# Mutating a minibinder against a RelE-like toxin

The surface covered by the binder was rich in lysine and arginine, with a small hydrophobic patch among the charges. It belonged to a putative RelE-like toxin protein from Acetobacter, and the binder was a helical miniprotein of 84 residues. All structures and effects on binding were computed, not measured.

Target sequence: MSLYSVDMLDAAKKELAALPKTENNQIIKRLIKLQHNPHIPALALSGNLAGCYEIKLRTAGIRAVYSVDDGKMTLLVIAIGKRERKQVYKTASDRFNE

Starting binder: MTAIEKMIALAREEIRTSDDPDDIRKAKRLIKLLRKLKKGELTGKEKEELIGLIMWMVIDFEGEVDEKELDEIFDELVEMIKSQ

Predicted starting complex, target first:
Amino acid sequence: MSLYSVDMLDAAKKELAALPKTENNQIIKRLIKLQHNPHIPALALSGNLAGCYEIKLRTAGIRAVYSVDDGKMTLLVIAIGKRERKQVYKTASDRFNE
Amino acid sequence: MTAIEKMIALAREEIRTSDDPDDIRKAKRLIKLLRKLKKGELTGKEKEELIGLIMWMVIDFEGEVDEKELDEIFDELVEMIKSQ
């Protein structure tokens, strides 16, 4: 039996650390649940982020974007940020496609 | 309440509280598939879709529900889906 490990880009680590404590904890709790099965079609993104997924904290207006490497059994957090003006998705796309 | 009715209640709460049209669409789809589960009318593709939407609800839900209870609802629903 295997759980996916959680890894984060250095920039995403900084973004997580910058969140208020409540939202930080909420992201971590969701990542822990996703370790059991990170491939959830209802969370899937499309377009330039095809192959990535999102976690939504709707009340806080925060999004986290992650990808999954099945070969390494790793969930990789790419970007965390506010949903406003789709900034987090543009950031994630730049990071994921580089 | 049955596991189906409990999950429908969670999905209805999502519809009432969300301002994201995609989340509302997902919650409405979840309710539709839960009703088909109750009737035993799910296709194989719909079973897979339903499991994914239930997991999405478990991940996305921000209300106050005991995490153990939510896991029990999930497990019961997956068992029902597989038994059809």
């Amino acid at each position: 039996m295997s759980l996916y490990s959680v890894d984060m880009l250095d920039a995403a680590k900084k973004e997580l650390a910058a969140l208020p404590k409540t939202e930080n904890n909420q992201i971590i709790k969701r990542l822990i649940k996703l370790q059991h099965n990170p491939h959830i079609p209802a969370l899937a993104l499309s377009g330039n982020l095809a192959g990535c997924y999102e976690i939504k904290l709707r009340t806080a207006g925060i999004r986290a974007v992650y990808s999954v490497d099945d070969g390494k059994m790793t969930l990789l957090v790419i970007a965390i940020g506010k949903r406003e003006r789709k900034q987090v998705y543009k950031t994630a796309s730049d990071r994921f496609n580089e | 309440m049955t596991a189906i009715e409990k999950m429908i209640a969670l999905a209805r709460e999502e519809i009432r509280t969300s301002d994201d049209p995609d989340d509302i669409r997902k919650a409405k789809r979840l309710i539709k598939l839960l009703r088909k589960l109750k009737k035993g009318e799910l296709t194989g593709k719909e079973k897979e879709e339903l499991i994914g939407l239930i997991m999405w609800m478990v991940i996305d839900f921000e209300g106050e529900v005991d995490e153990k209870e939510l896991d029990e609802i999930f497990d019961e629903l997956v068992e029902m889906i597989k038994s059809q």

Each variant was made from the working design, meaning the best design up to that point. Mutations always refer to the binder.

## Helices 2 and 3

The variant p.Asp22Tyr + p.Gly52Val changed Asp22 in helix 2, which grazed target Lys56, and Gly52 in helix 3, which brushed target Ile40 and Ala42. It was predicted to bind worse and was dropped. No reliable pose emerged, so neither new side chain could be singled out.

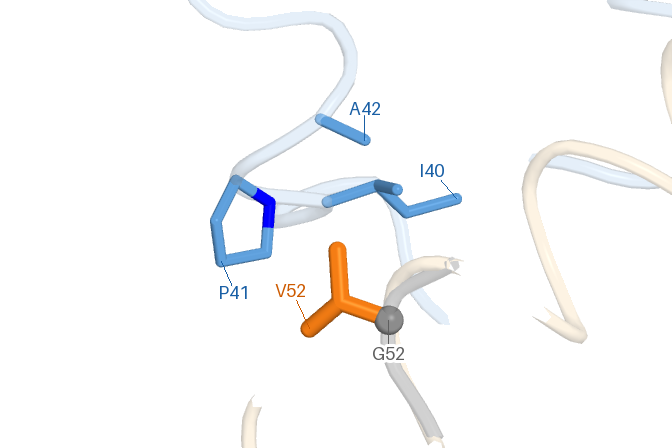
Close-up of p.Gly52Val laid onto the earlier design's pose, with the old residue in gray, the new one in orange, and target Ile40, Pro41 and Ala42 in blue. In every panel, a dashed line is a polar contact in that particular model; the discussion ignores those that don't recur across predictions.

In helix 2, p.Asp23Glu lengthened an aspartate that formed salt bridges with target Lys56 and Arg58. Predicted binding was reduced, and Asp23 stayed. The variant could not be placed with confidence, but since the charge was conserved, the reach of the carboxylate may have mattered.

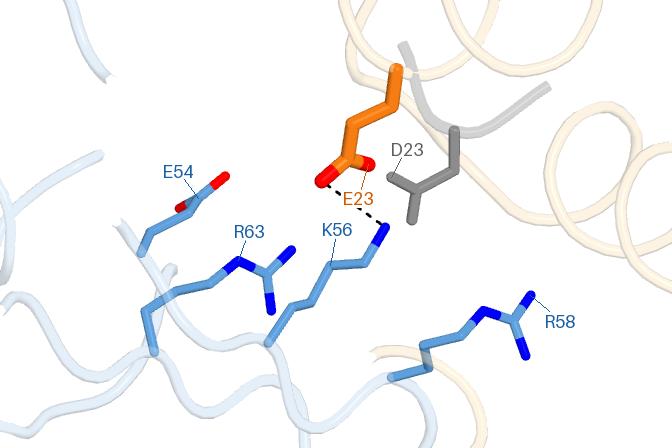
The p.Asp23Glu site with target Glu54, Lys56, Arg58 and Arg63.

The mutation p.Val58Ile enlarged a helix 3 valine that rested against target Lys33. It was predicted to destabilize the complex and was set aside. The extra carbon may have crowded the site, although the modelled geometry was too uncertain to show this.

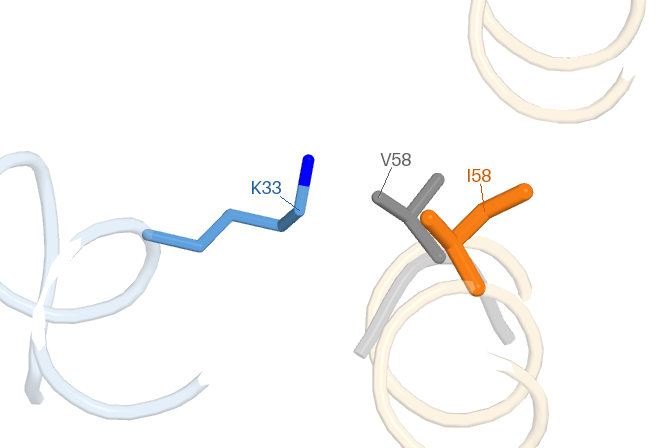
The p.Val58Ile site beside target Lys33.

Back in helix 2, p.Lys26Thr replaced a lysine that touched target Ala42 and hydrogen-bonded to its backbone, while lying near the like charge of target Lys56. The variant was expected to be a weaker binder, so the starting sequence remained the working design. There was no trustworthy pose to inspect. Threonine would remove the repulsion, but was perhaps too short to reach the target backbone.

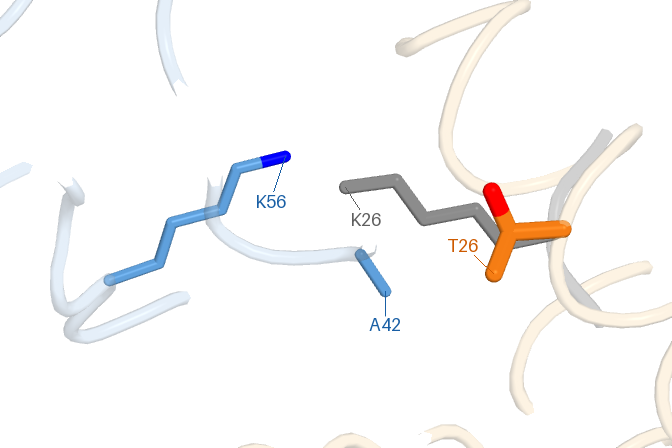
The p.Lys26Thr site with target Ala42 and Lys56.

## Helix 3 and the loop that follows it

The mutation p.Glu62Met altered a loop glutamate that hydrogen-bonded to target Thr59 and the backbone of target Arg58. Predicted binding improved, and this variant became the working design. Met62 lay against target Lys29 and Arg30, with a backbone hydrogen bond to the latter. Binder Glu14 and Asp60 gained salt bridges to target Lys56 as binder Asp20 lost its own, and binder Thr17 gained a hydrogen bond to target Arg58. Lysine and arginine have long aliphatic stems, which probably offered methionine a suitable nonpolar surface.

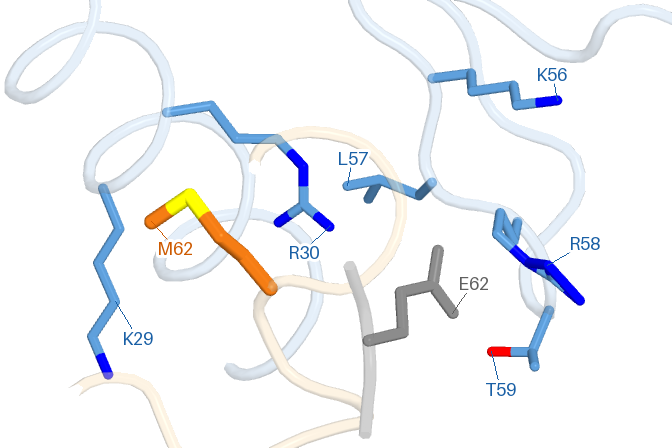
The p.Glu62Met site with target Lys29, Arg30, Arg58 and Thr59.

In helix 3, p.Ile59Leu replaced an isoleucine that sat among target Arg30, Lys33 and Leu34 and made a backbone hydrogen bond to Arg30. It was predicted to stabilize the complex and was carried forward. Leucine kept the same partners, while neighbouring binder Val58 regained contact with target Lys33. Moving the branch point away from the backbone may have eased the fit, though the contacts alone said little.

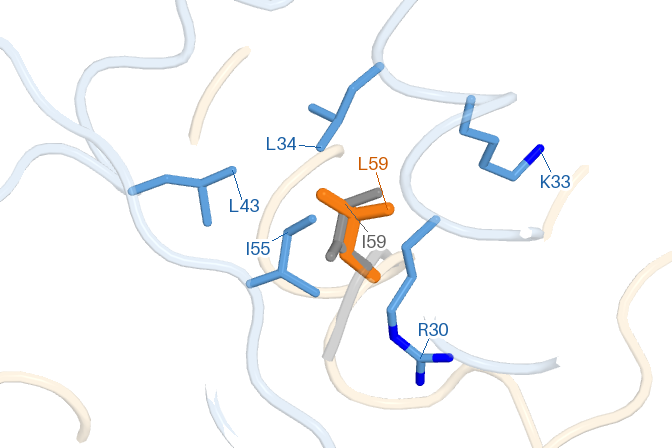
The p.Ile59Leu site among target Arg30, Lys33, Leu34 and Leu43.

The variant p.Gly52Ser + p.Phe74Tyr changed the glycine skimming target Ile40 and Ala42, together with a helix 4 phenylalanine that had no lasting target contact. It was predicted to bind far better, and both mutations entered the working design. Ser52 settled against target Pro41 and hydrogen-bonded to the backbone of target Ala42, whereas Tyr74 remained unengaged. A small hydroxyl-bearing side chain suits a close approach to exposed backbone, which offered a plausible explanation, but neither mutation was tested alone.

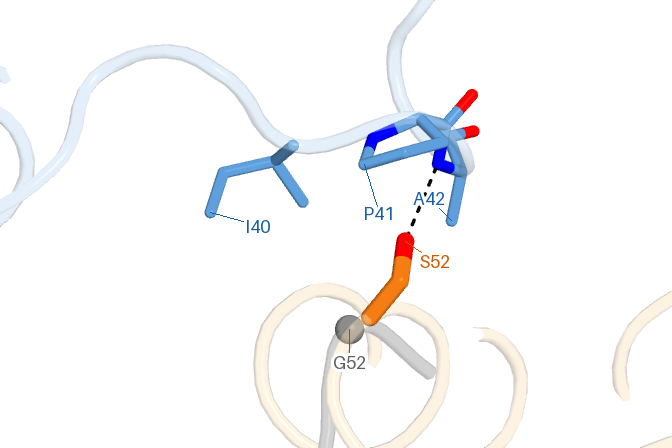
The p.Gly52Ser site facing target Ile40, Pro41 and Ala42.

## The rim and the outer surface

In the loop after helix 3, p.Glu64Asp shortened a glutamate that formed a salt bridge with target Arg58. Predicted binding was essentially unchanged, and Glu64 was retained. Aspartate kept the bridge, and binder Asp60 gained one to the same arginine, suggesting that either acid could serve this flexible partner.

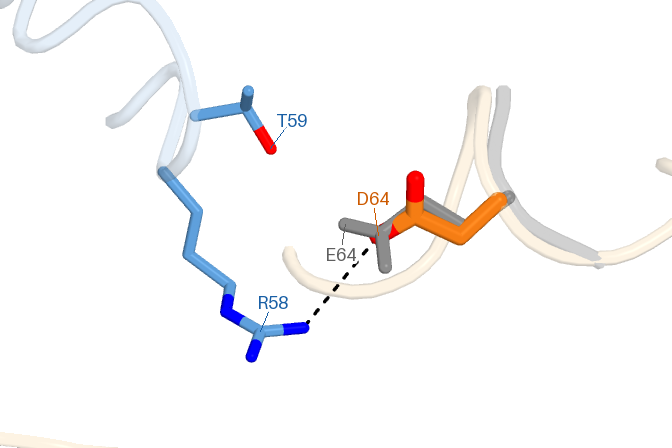
The p.Glu64Asp site with target Arg58 and Thr59.

The mutation p.Gly44Pro affected a helix 3 glycine with no persistent contact with the target. The variant was expected to bind about equally well and was not adopted. Proline found no partner either, and a new contact between binder Glu67 and target Lys29 apparently added little.

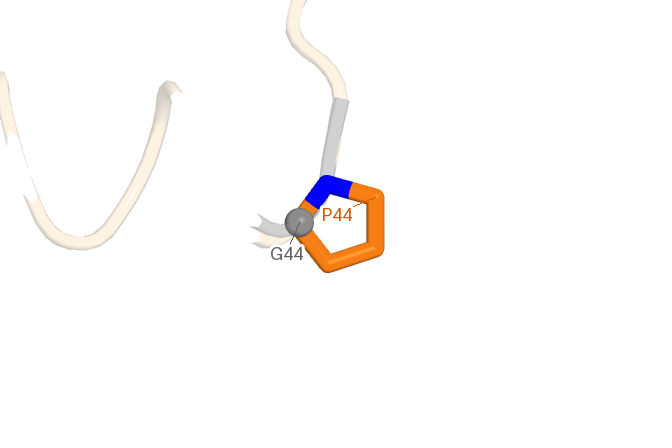
The p.Gly44Pro site, with no target residue near enough to draw.

The variant p.Asp20Thr + p.Lys26Ala replaced a loop aspartate, by then paired again with target Lys56, and the lysine that hydrogen-bonded to the backbone of target Ala42. It was predicted to destabilize the complex severely and was discarded. Thr20 made a hydrogen bond to target Arg83, but Ala26 held no steady contact. Losing both a charge pair and a bond to the backbone was the likely cost, consistent with the earlier threonine at position 26, though the two effects could not be separated.

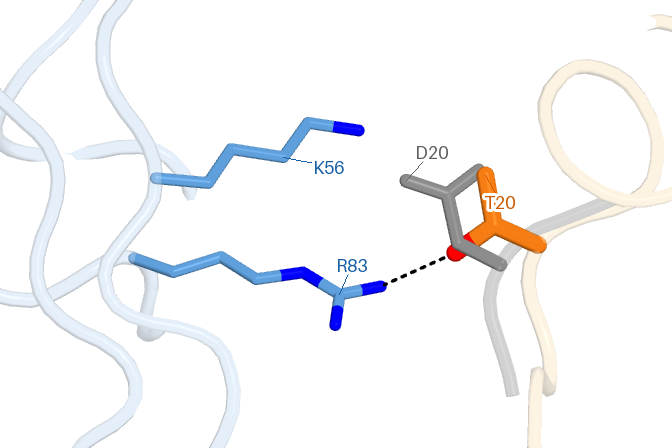
The p.Asp20Thr site with target Lys56 and Arg83.

In helix 4, p.Glu76Asn neutralized a glutamate that had no steady partner on the target. Predicted binding stayed about level, and the working design was left alone. Asparagine was equally uninvolved, so this charge was probably too remote to matter.

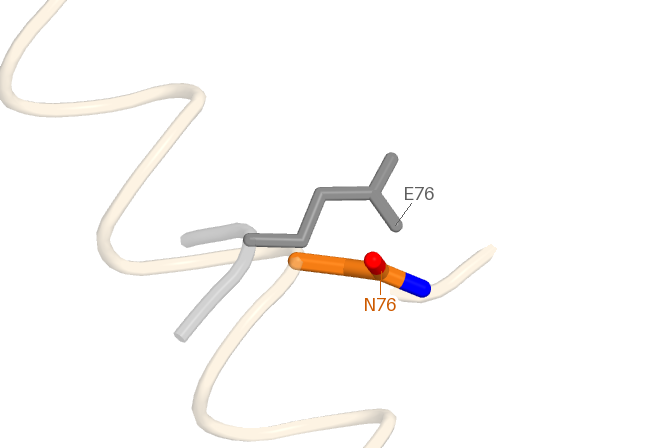
The p.Glu76Asn site, with no target residue within drawing range.

## The central face and adjoining loop

The variant p.Leu59Ile + p.Met62Ser changed Leu59, then touching target Arg30, Lys33, Leu34 and Leu43, and Met62, which covered target Lys29, Arg30 and Lys33. It was expected to be a much weaker binder and was rejected. Both backbone hydrogen bonds to target Arg30 survived, but Ile59 did not reach target Leu43, and Ser62 did not reach target Lys29. Reduced nonpolar coverage probably contributed. Isoleucine had already compared unfavourably with leucine in the predictions, so serine's share of the loss was unclear.

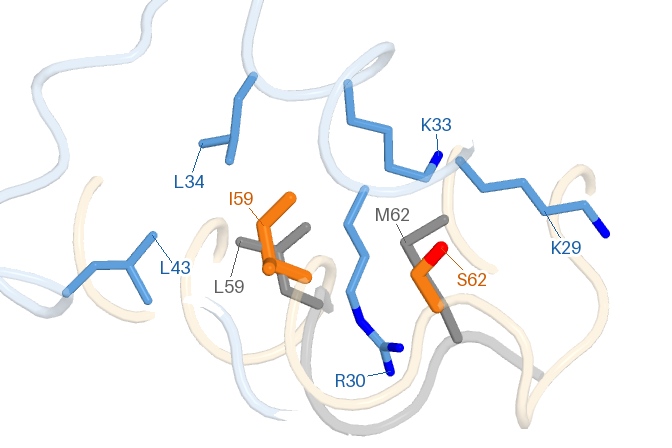
The p.Leu59Ile + p.Met62Ser sites with target Lys29, Arg30, Lys33, Leu34 and Leu43.

At the end of helix 3, p.Phe61Trp enlarged a ring that leaned on target Arg58. It was predicted to leave the stability of the complex much as it was, and Phe61 stayed. Tryptophan lay against the same arginine, suggesting that the smaller ring already supplied the useful contact.

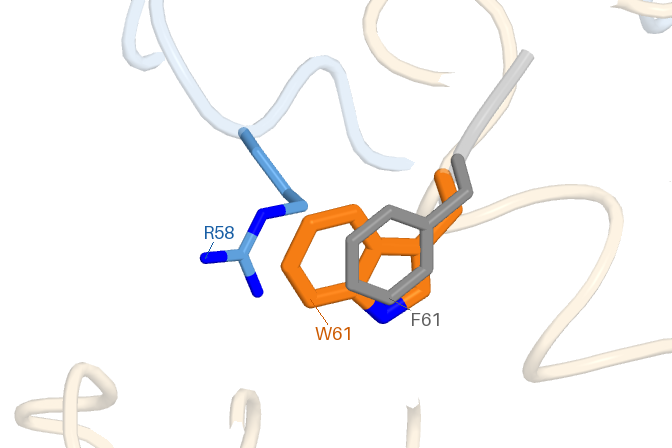
The p.Phe61Trp site beside target Arg58.

The mutation p.Trp56Met exchanged the helix 3 tryptophan that covered target Ala42 and Leu43. The variant was expected to be a stronger binder and became the working design. Methionine kept both contacts, and binder Asp23 and Asp60 now pressed against target Lys56. However, Asp23 also approached the like charge of target Glu54, and binder Leu59 lost touch with target Leu43. The slimmer, more flexible side chain may have let the surfaces settle together more comfortably overall.

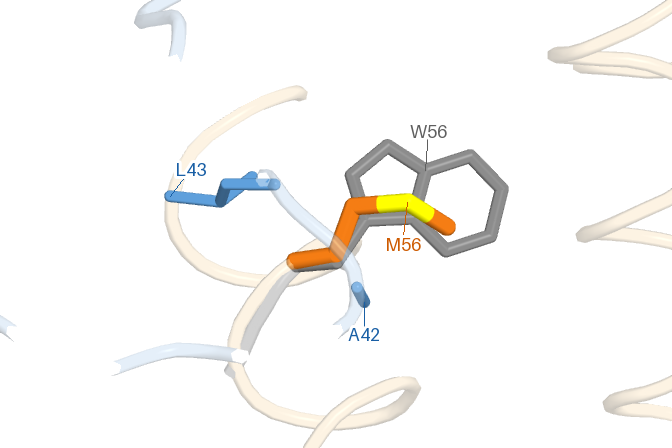
The p.Trp56Met site over target Ala42 and Leu43.

With p.Phe61Glu, an acid replaced the ring resting on target Arg58. Predicted binding was reduced, so the phenylalanine was kept. Despite its complementary charge, Glu61 made no lasting contact, and the salt bridge from binder Glu64 to that arginine disappeared. An aromatic ring at position 61 may have helped hold the arginine in place.

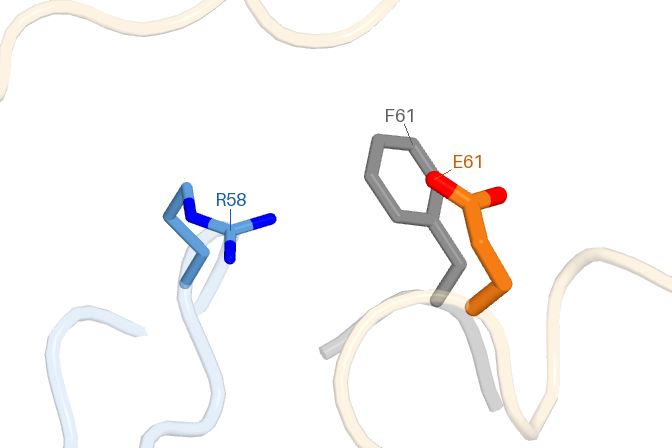
The p.Phe61Glu site beside target Arg58.

The variant p.Met62Val + p.Glu64Phe changed the loop methionine spanning target Lys29, Arg30 and Lys33 and the glutamate paired with target Arg58. It was predicted to bind worse and was not kept. Val62 retained methionine's partners, while Phe64 gave up the salt bridge and lay against target Thr59. Target Lys56 also exchanged binder Glu14 for binder Asp20 and Asp22. The lost bridge at position 64 or valine's smaller surface could have been responsible, but neither was isolated.

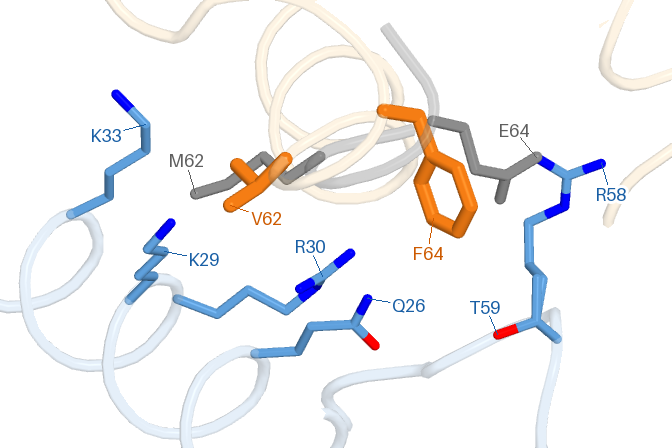
The p.Met62Val + p.Glu64Phe sites with target Lys29, Arg30, Lys33, Arg58 and Thr59.

## The interface as a whole

The best design carried p.Gly52Ser + p.Trp56Met + p.Ile59Leu + p.Glu62Met + p.Phe74Tyr. It was predicted to bind far better than the starting binder, with a confidently modelled interface.

Final binder: MTAIEKMIALAREEIRTSDDPDDIRKAKRLIKLLRKLKKGELTGKEKEELISLIMMMVLDFMGEVDEKELDEIYDELVEMIKSQ

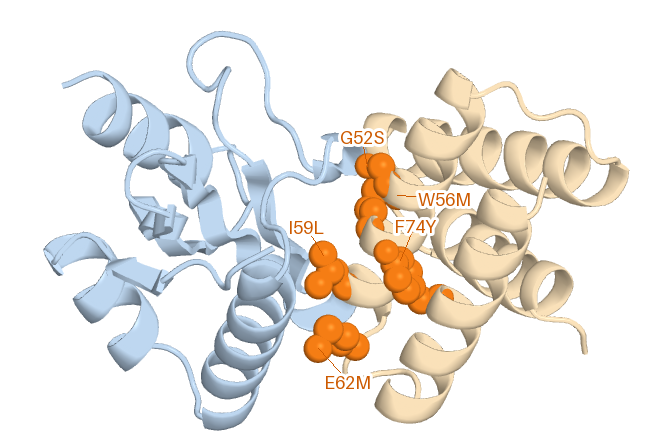
The whole final complex, with the target in pale blue, the binder in pale orange, and side chains that differ from the start as orange spheres.

Although this target surface was basic, the predictions favored a largely nonpolar centre on binder helix 3 and the following loop. That meant methionine at 56 over target Ala42 and Leu43, leucine at 59 against target Arg30, Lys33 and Leu34, and methionine at 62 along target Lys29, Arg30 and Lys33. They also favored valine at 58 and an aromatic ring at 61. Serine at 52, introduced only alongside Tyr74, and lysine at 26 supplied hydrogen bonds to the backbone of target Ala42.

Around this centre, the favored design placed acids at binder positions 14, 19, 20, 23, 60, 64, 67 and 71 to meet the target's lysines and arginines. Aspartate was preferred at 23, either acid served at 64, and the changes at 44 and 76 made little difference. The predictions argued against glutamate at 61 or 62, lengthening residues 23 or 58, and shortening Lys26. Paired mutations also suggested, less directly, avoiding valine at 52, small residues at 62, and loss of the acids at 20 and 64.